# Nanobody variants against a gammaproteobacterial acylphosphatase

Target, an acylphosphatase from Gammaproteobacteria: MESSQYIFVVSGVVQCVGFRYHTSRQAQAMGLSGYAKNLNDGRVEVLAVGESQQIEKLHAWLNIGPSSAIVDNVDMHQVKDSERQDVRVGTFKIL

Starting design, a 125-residue nanobody: QVQLVESGGGLVQAGGSLRLACIASGRTFRIKEMAWFRQAPGKEREFVAAISWSDGSTYYGESVKGRFTISRDNAKNTVYLQMNRLKPEDTAVYFCAASFAPFYSYSDEEVYYFWGQGTQVTVSS

The site comprises the target's helical residues Glu56, Lys57, His59, Ala60, Trp61, Asn63 and Ile64, and its strand residues Val71, Asp72 and Asn73. In the starting design, the binder's CDR3 loop covers the helical part, while CDR1 reaches toward the strand. Numbering is sequential along each chain, with no antibody scheme applied.

All structures and binding effects here are computed predictions, and none comes from an experiment. Each variant substitutes binder residues in the best design so far and is compared with it.

1. Ser52Arg, in CDR2, leaves the prediction about level. Neither serine nor arginine keeps a steady contact with the target, so the added charge appears to have no partner. Elsewhere, binder Pro102 stops packing against target His59, at no evident cost. The starting design is retained.

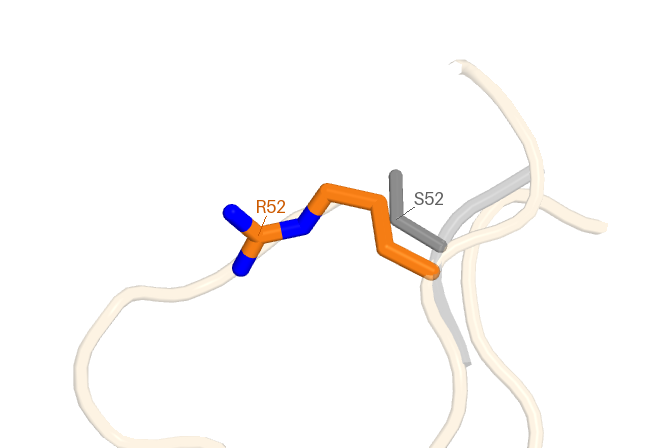
Ser52Arg, with no target residue near enough to draw; close-ups show the old side chain in gray, the new one in orange and target residues in blue. Throughout, dashed lines are the polar contacts of just the one model drawn; some don't hold up in repeat predictions, and the text doesn't count them.

2. With Phe100Tyr, Phe103His and Tyr113Arg, all in CDR3, the modelled interface deteriorates sharply, and the binder cannot be placed reliably. Originally, Phe100 rests against target Asn63 and Ile64, Phe103 against Glu56, and Tyr113 against Ala60, Trp61 and Ile64. All three replacements are more polar, which may suit this packing poorly, but their effects cannot be separated.

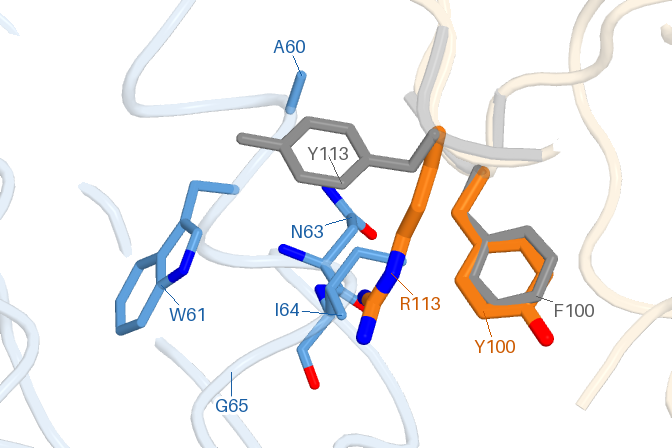
Tyr113Arg and Phe100Tyr laid onto the earlier design's pose, near target Ala60, Trp61, Asn63 and Ile64.

3. Arg30Tyr, Phe100Tyr and Tyr113Glu come out far behind in the prediction, with no dependable pose. In CDR1, Arg30 hydrogen-bonds to target Asn63 and the Val71 backbone, an arrangement tyrosine is unlikely to reproduce. Glutamate at 113 would also bring a charge to a largely nonpolar patch. Any of the three substitutions could contribute.

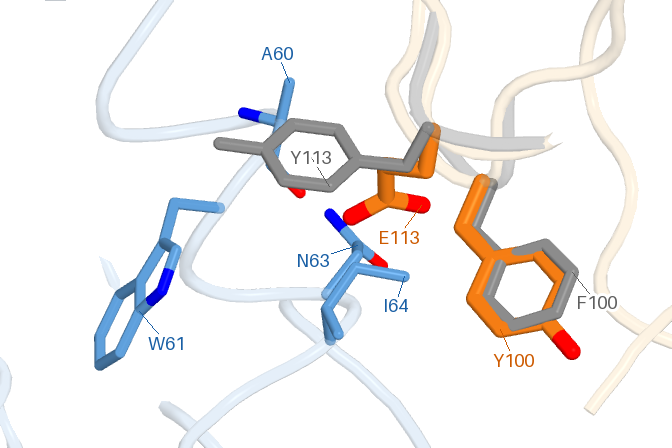
Tyr113Glu and Phe100Tyr overlaid on the earlier pose, with target Ala60, Trp61, Asn63 and Ile64.

4. Phe29Ser, in CDR1, makes no appreciable difference to the modelled interface. Although the position lies between two binder arginines that reach the target, neither its old ring nor its new hydroxyl makes a lasting contact. The starting design remains the best so far.

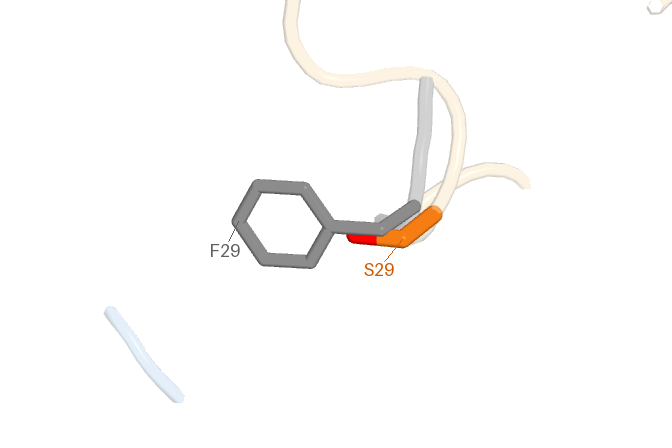
Phe29Ser, with no target residue close enough to be shown.

5. Arg27Phe, Phe103Asn and Glu110Tyr together make the modelled interface deteriorate severely, leaving the pose uncertain. Binder Arg27 normally forms a salt bridge with target Asp72 and a hydrogen bond to the Val71 backbone, while binder Glu110 pairs with target Lys57. Neutral rings cannot form those salt bridges, a plausible cause, although the ring lost at 103 may also matter.

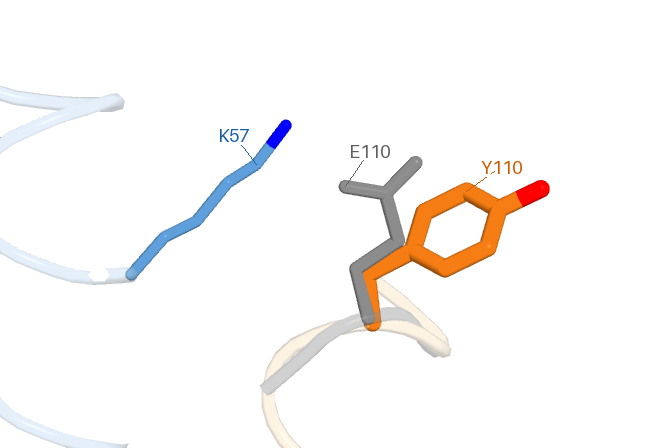
Glu110Tyr laid onto the earlier pose, beside target Lys57.

6. Tyr113His, on its own, comes out far behind in the prediction. The tyrosine lies against target Ala60, Trp61 and Ile64, whereas the histidine variant has no reliable placement. This single substitution shows that the position is sensitive. A smaller, more polar ring probably covers the patch less well.

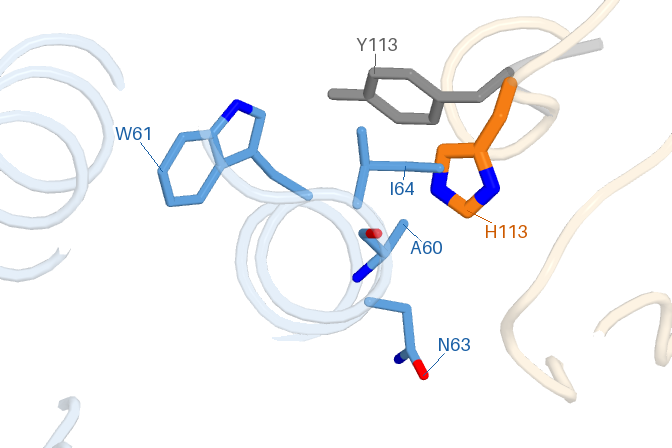
Tyr113His with target Ala60, Trp61, Asn63 and Ile64.

7. With Ser52Arg, Trp53Ile and Phe103Leu, the modelled interface improves. The CDR2 positions, 52 and 53, have no steady target contact before or after. Leu103 only grazes target Glu56, where phenylalanine packed, and binder Asp108 loses its salt bridge to target Lys57. These contacts do not explain the gain, and only Ser52Arg has been tried alone, without effect. All three substitutions are carried forward.

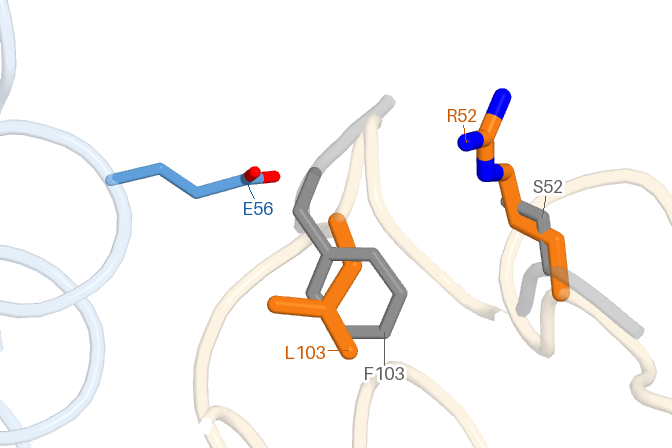
Phe103Leu and Ser52Arg, with target Glu56.

8. Arg27Glu and Val111Trp put the design far behind in the prediction, and no convincing pose emerges. Glutamate at 27 would face target Asp72 with a like charge in place of a salt bridge. In CDR3, Val111 packs against target Lys57, where tryptophan may be too bulky. Repulsion, crowding or both could be responsible.

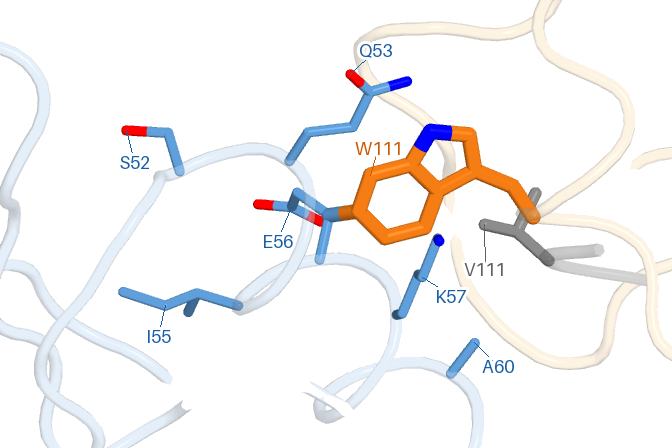
Val111Trp near target Gln53, Ile55, Glu56, Lys57 and Ala60.

9. Under Arg30Gln, Pro102Phe and Tyr113Phe, the modelled interface deteriorates greatly, and the binder's position becomes unclear. Glutamine shortens the hydrogen-bonding side chain at 30. Replacing Pro102, which touches target His59, adds bulk and removes a constraint on the loop. Phe113 keeps the ring but drops the hydroxyl; with the other changes present, the hydroxyl's importance remains unknown.

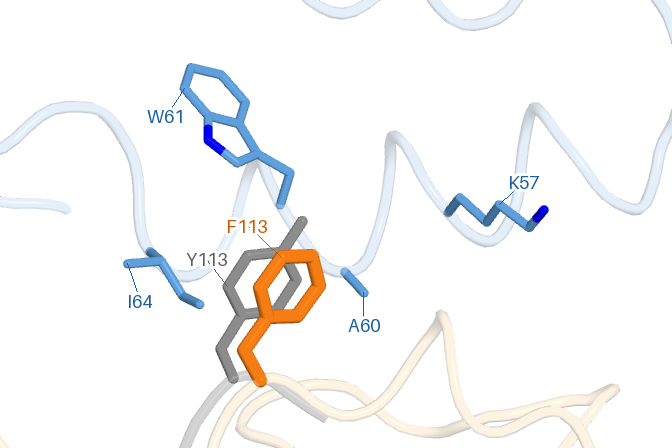
Tyr113Phe with target Lys57, Ala60, Trp61 and Ile64.

10. Phe29Ser and Leu103Val come out ahead in the prediction. Ser29 again stays clear of the target, and Val103, like leucine, only brushes target Glu56. The new contact is elsewhere: binder Val111 now packs against Glu56. Phe29Ser was neutral in the starting design, so valine may be helping CDR3 settle, though it is not tested alone. The pair joins the best design so far.

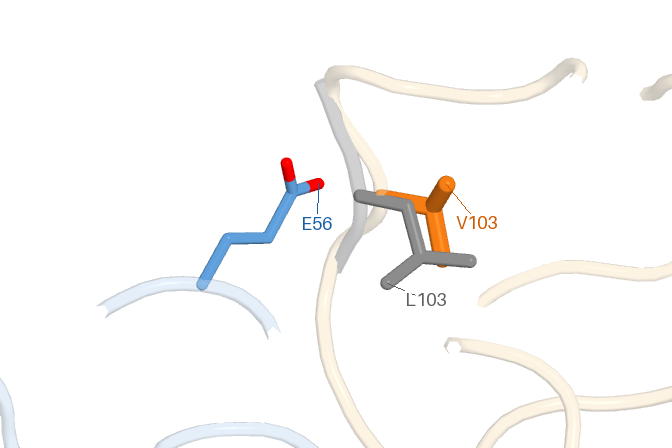
Leu103Val beside target Glu56.

11. Val111Leu improves the modelled interface. Valine at this stage packs against target Glu56, while the longer leucine reaches both Glu56 and Lys57, probably lying along the nonpolar stems of these charged side chains. In CDR1, binder Arg30 also picks up packing against target Asp72 and a hydrogen bond to its backbone, suggesting a small shift in the whole fit. Leu111 is kept.

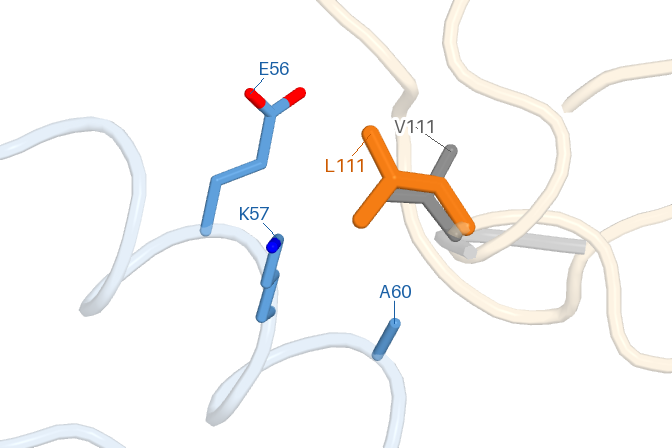
Val111Leu with target Glu56, Lys57 and Ala60.

12. Arg30His, Phe100Asp and Tyr104Leu come out far behind in the prediction, without a trustworthy pose. Arg30 now hydrogen-bonds to the backbones of target Asn63, Val71 and Asp72, a spread histidine is unlikely to cover. Aspartate at 100 would put a charge against target Ile64. Tyr104 binds target Glu56 through a backbone hydrogen bond, so leucine's effect is harder to anticipate. No single cause can be assigned.

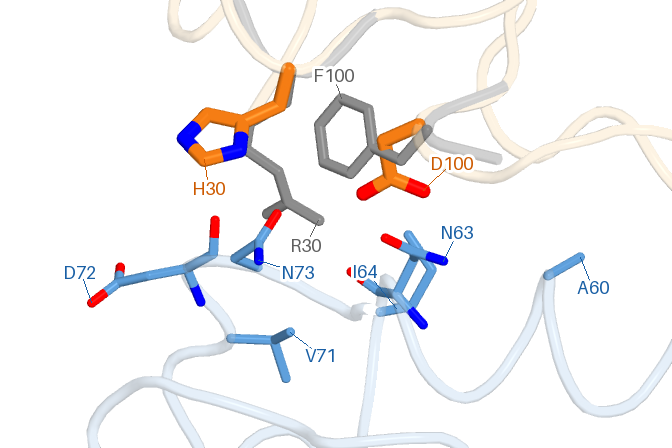
Arg30His and Phe100Asp overlaid on the earlier pose, near target Asn63, Ile64, Val71 and Asp72.

13. Tyr113Trp causes the modelled interface to deteriorate sharply. Tyrosine's packing against target Ala60, Trp61 and Ile64 gives way to an uncertain pose. Since the smaller histidine also fares badly alone, aromatic character is evidently not enough. The patch seems to favor tyrosine's particular size and shape.

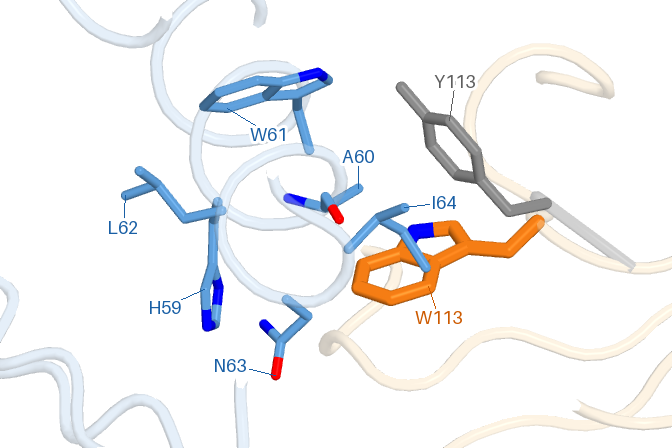
Tyr113Trp laid onto the earlier pose, with target residues His59 through Ile64.

14. With Ala101Asp and Phe114Ile, both in CDR3, the design falls far behind in the prediction and cannot be positioned with confidence. Ala101 sits against target His59 and Ala60, where a carboxylate might be costly to bury. Phe114 packs on target Ile64, which the shorter isoleucine might not reach. Either explanation is possible.

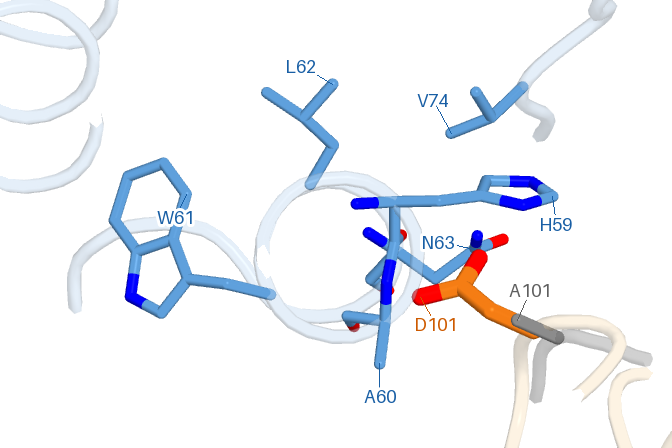
Ala101Asp overlaid on the earlier pose, near target His59, Ala60, Trp61 and Asn63.

15. Tyr104Asp, Leu111Val and Tyr113Asn make the modelled interface deteriorate heavily. Asp104 keeps the backbone hydrogen bond to target Glu56 but brings a like charge close to it. Val111 gives up packing on target Lys57, reversing the earlier gain. Asn113 still touches target Ile64 and hydrogen-bonds to the Ala60 backbone, but loses the packing on Ala60 and Trp61. Elsewhere, binder Glu110 gains packing on Lys57, and Arg30 loses its bond to the Asp72 backbone. The new contacts apparently cannot offset the repulsion and lost packing.

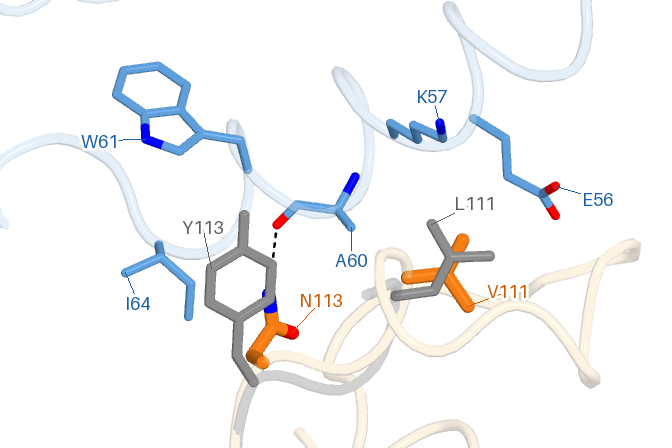
Tyr113Asn and Leu111Val with target Glu56, Lys57, Ala60, Trp61 and Ile64.

16. Asp108Ser, in CDR3, leaves the modelled interface essentially unchanged. The aspartate has only a glancing contact with target Lys57 by now, and serine has no steady one, while binder Glu110 gains packing against that lysine. The charge at 108 appears dispensable, but the substitution is not adopted.

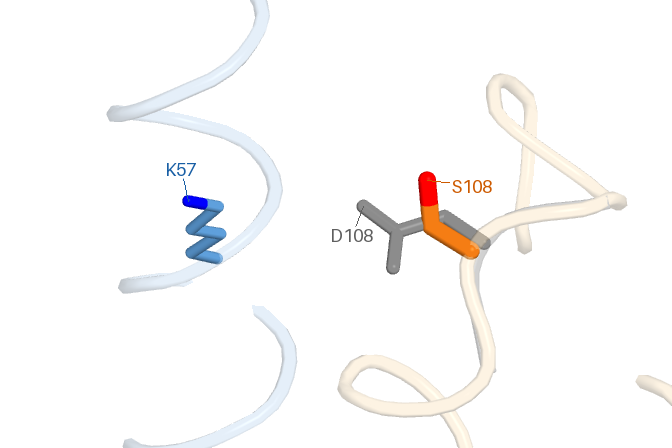
Asp108Ser beside target Lys57.

17. Ala101Gln comes out about even in the prediction. Glutamine packs against target His59 and Ala60, just as alanine does, so the position has room for a longer, neutral side chain. Size alone is therefore an unlikely explanation for any harm from aspartate in variant 14. Alanine stays.

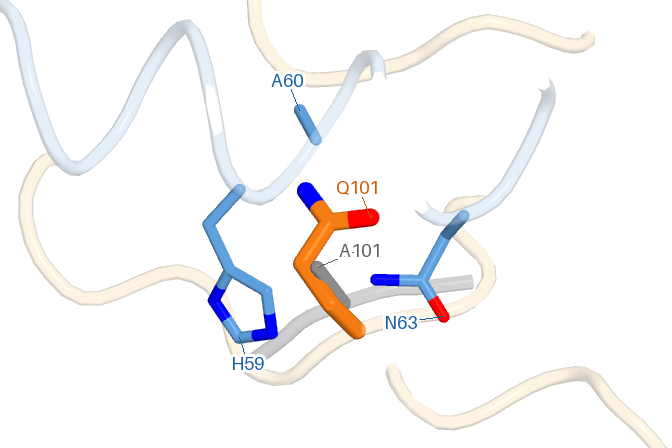
Ala101Gln with target His59, Ala60 and Asn63.

18. Tyr104Ile and Leu111Thr come out far behind in the prediction, with no well-defined pose. Threonine is shorter and more polar than the leucine that spans target Glu56 and Lys57. The branched isoleucine might disturb the loop backbone that hydrogen-bonds to Glu56. Their separate effects are unknown.

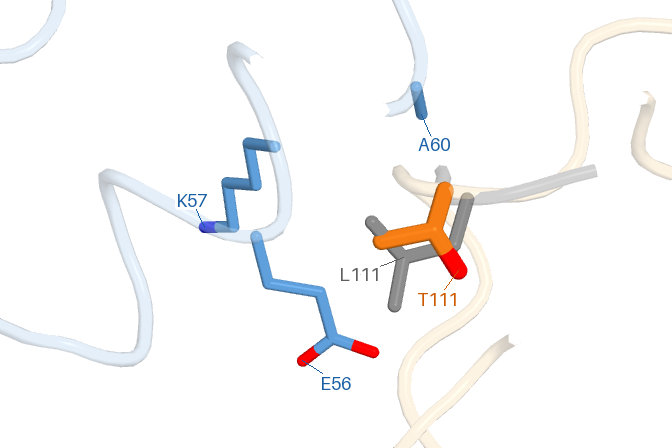
Leu111Thr with target Glu56, Lys57 and Ala60.

The best design overall is variant 11, which carries Phe29Ser, Ser52Arg, Trp53Ile, Phe103Val and Val111Leu. It comes out far ahead of the starting design in the prediction, and its interface is modelled with confidence.

Final design: QVQLVESGGGLVQAGGSLRLACIASGRTSRIKEMAWFRQAPGKEREFVAAIRISDGSTYYGESVKGRFTISRDNAKNTVYLQMNRLKPEDTAVYFCAASFAPVYSYSDEELYYFWGQGTQVTVSS

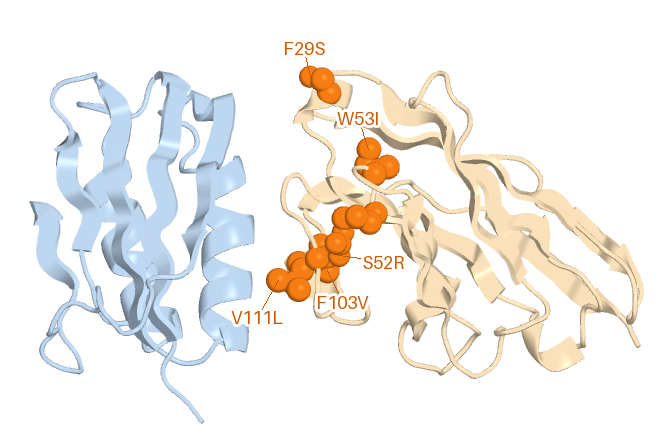
The final complex, with the target in pale blue, the binder in pale orange and the side chains that differ from the start as orange spheres.

Against this target, the predictions favor nonpolar packing along the helix, flanked by complementary charges. The clearest requirement is binder Tyr113 on target Ala60, Trp61 and Ile64, where neither histidine nor tryptophan serves. The clearest gain is leucine at 111, spanning target Glu56 and Lys57. Binder Phe100 and Phe114 complete the cover over Ile64, and position 101 accepts alanine or glutamine against His59 and Ala60.

On the strand side, the favored designs keep binder Arg27 paired with target Asp72 and Arg30 hydrogen-bonded to Asn63 and the nearby backbone. On the other side, binder Glu110 pairs with target Lys57, while the Tyr104 backbone and Ser105 hydrogen-bond to Glu56. Support for these residues and for the two phenylalanines is less direct, because they are changed only in combination or, for Ser105, not at all.

The predictions leave latitude at binder positions 29, 52, 53 and 108, and accommodate a small aliphatic residue at 103. They argue against replacing Tyr113 and, more tentatively, against acidic side chains facing target Glu56 or Asp72, charges on the nonpolar patch, and very bulky or polar residues at 111.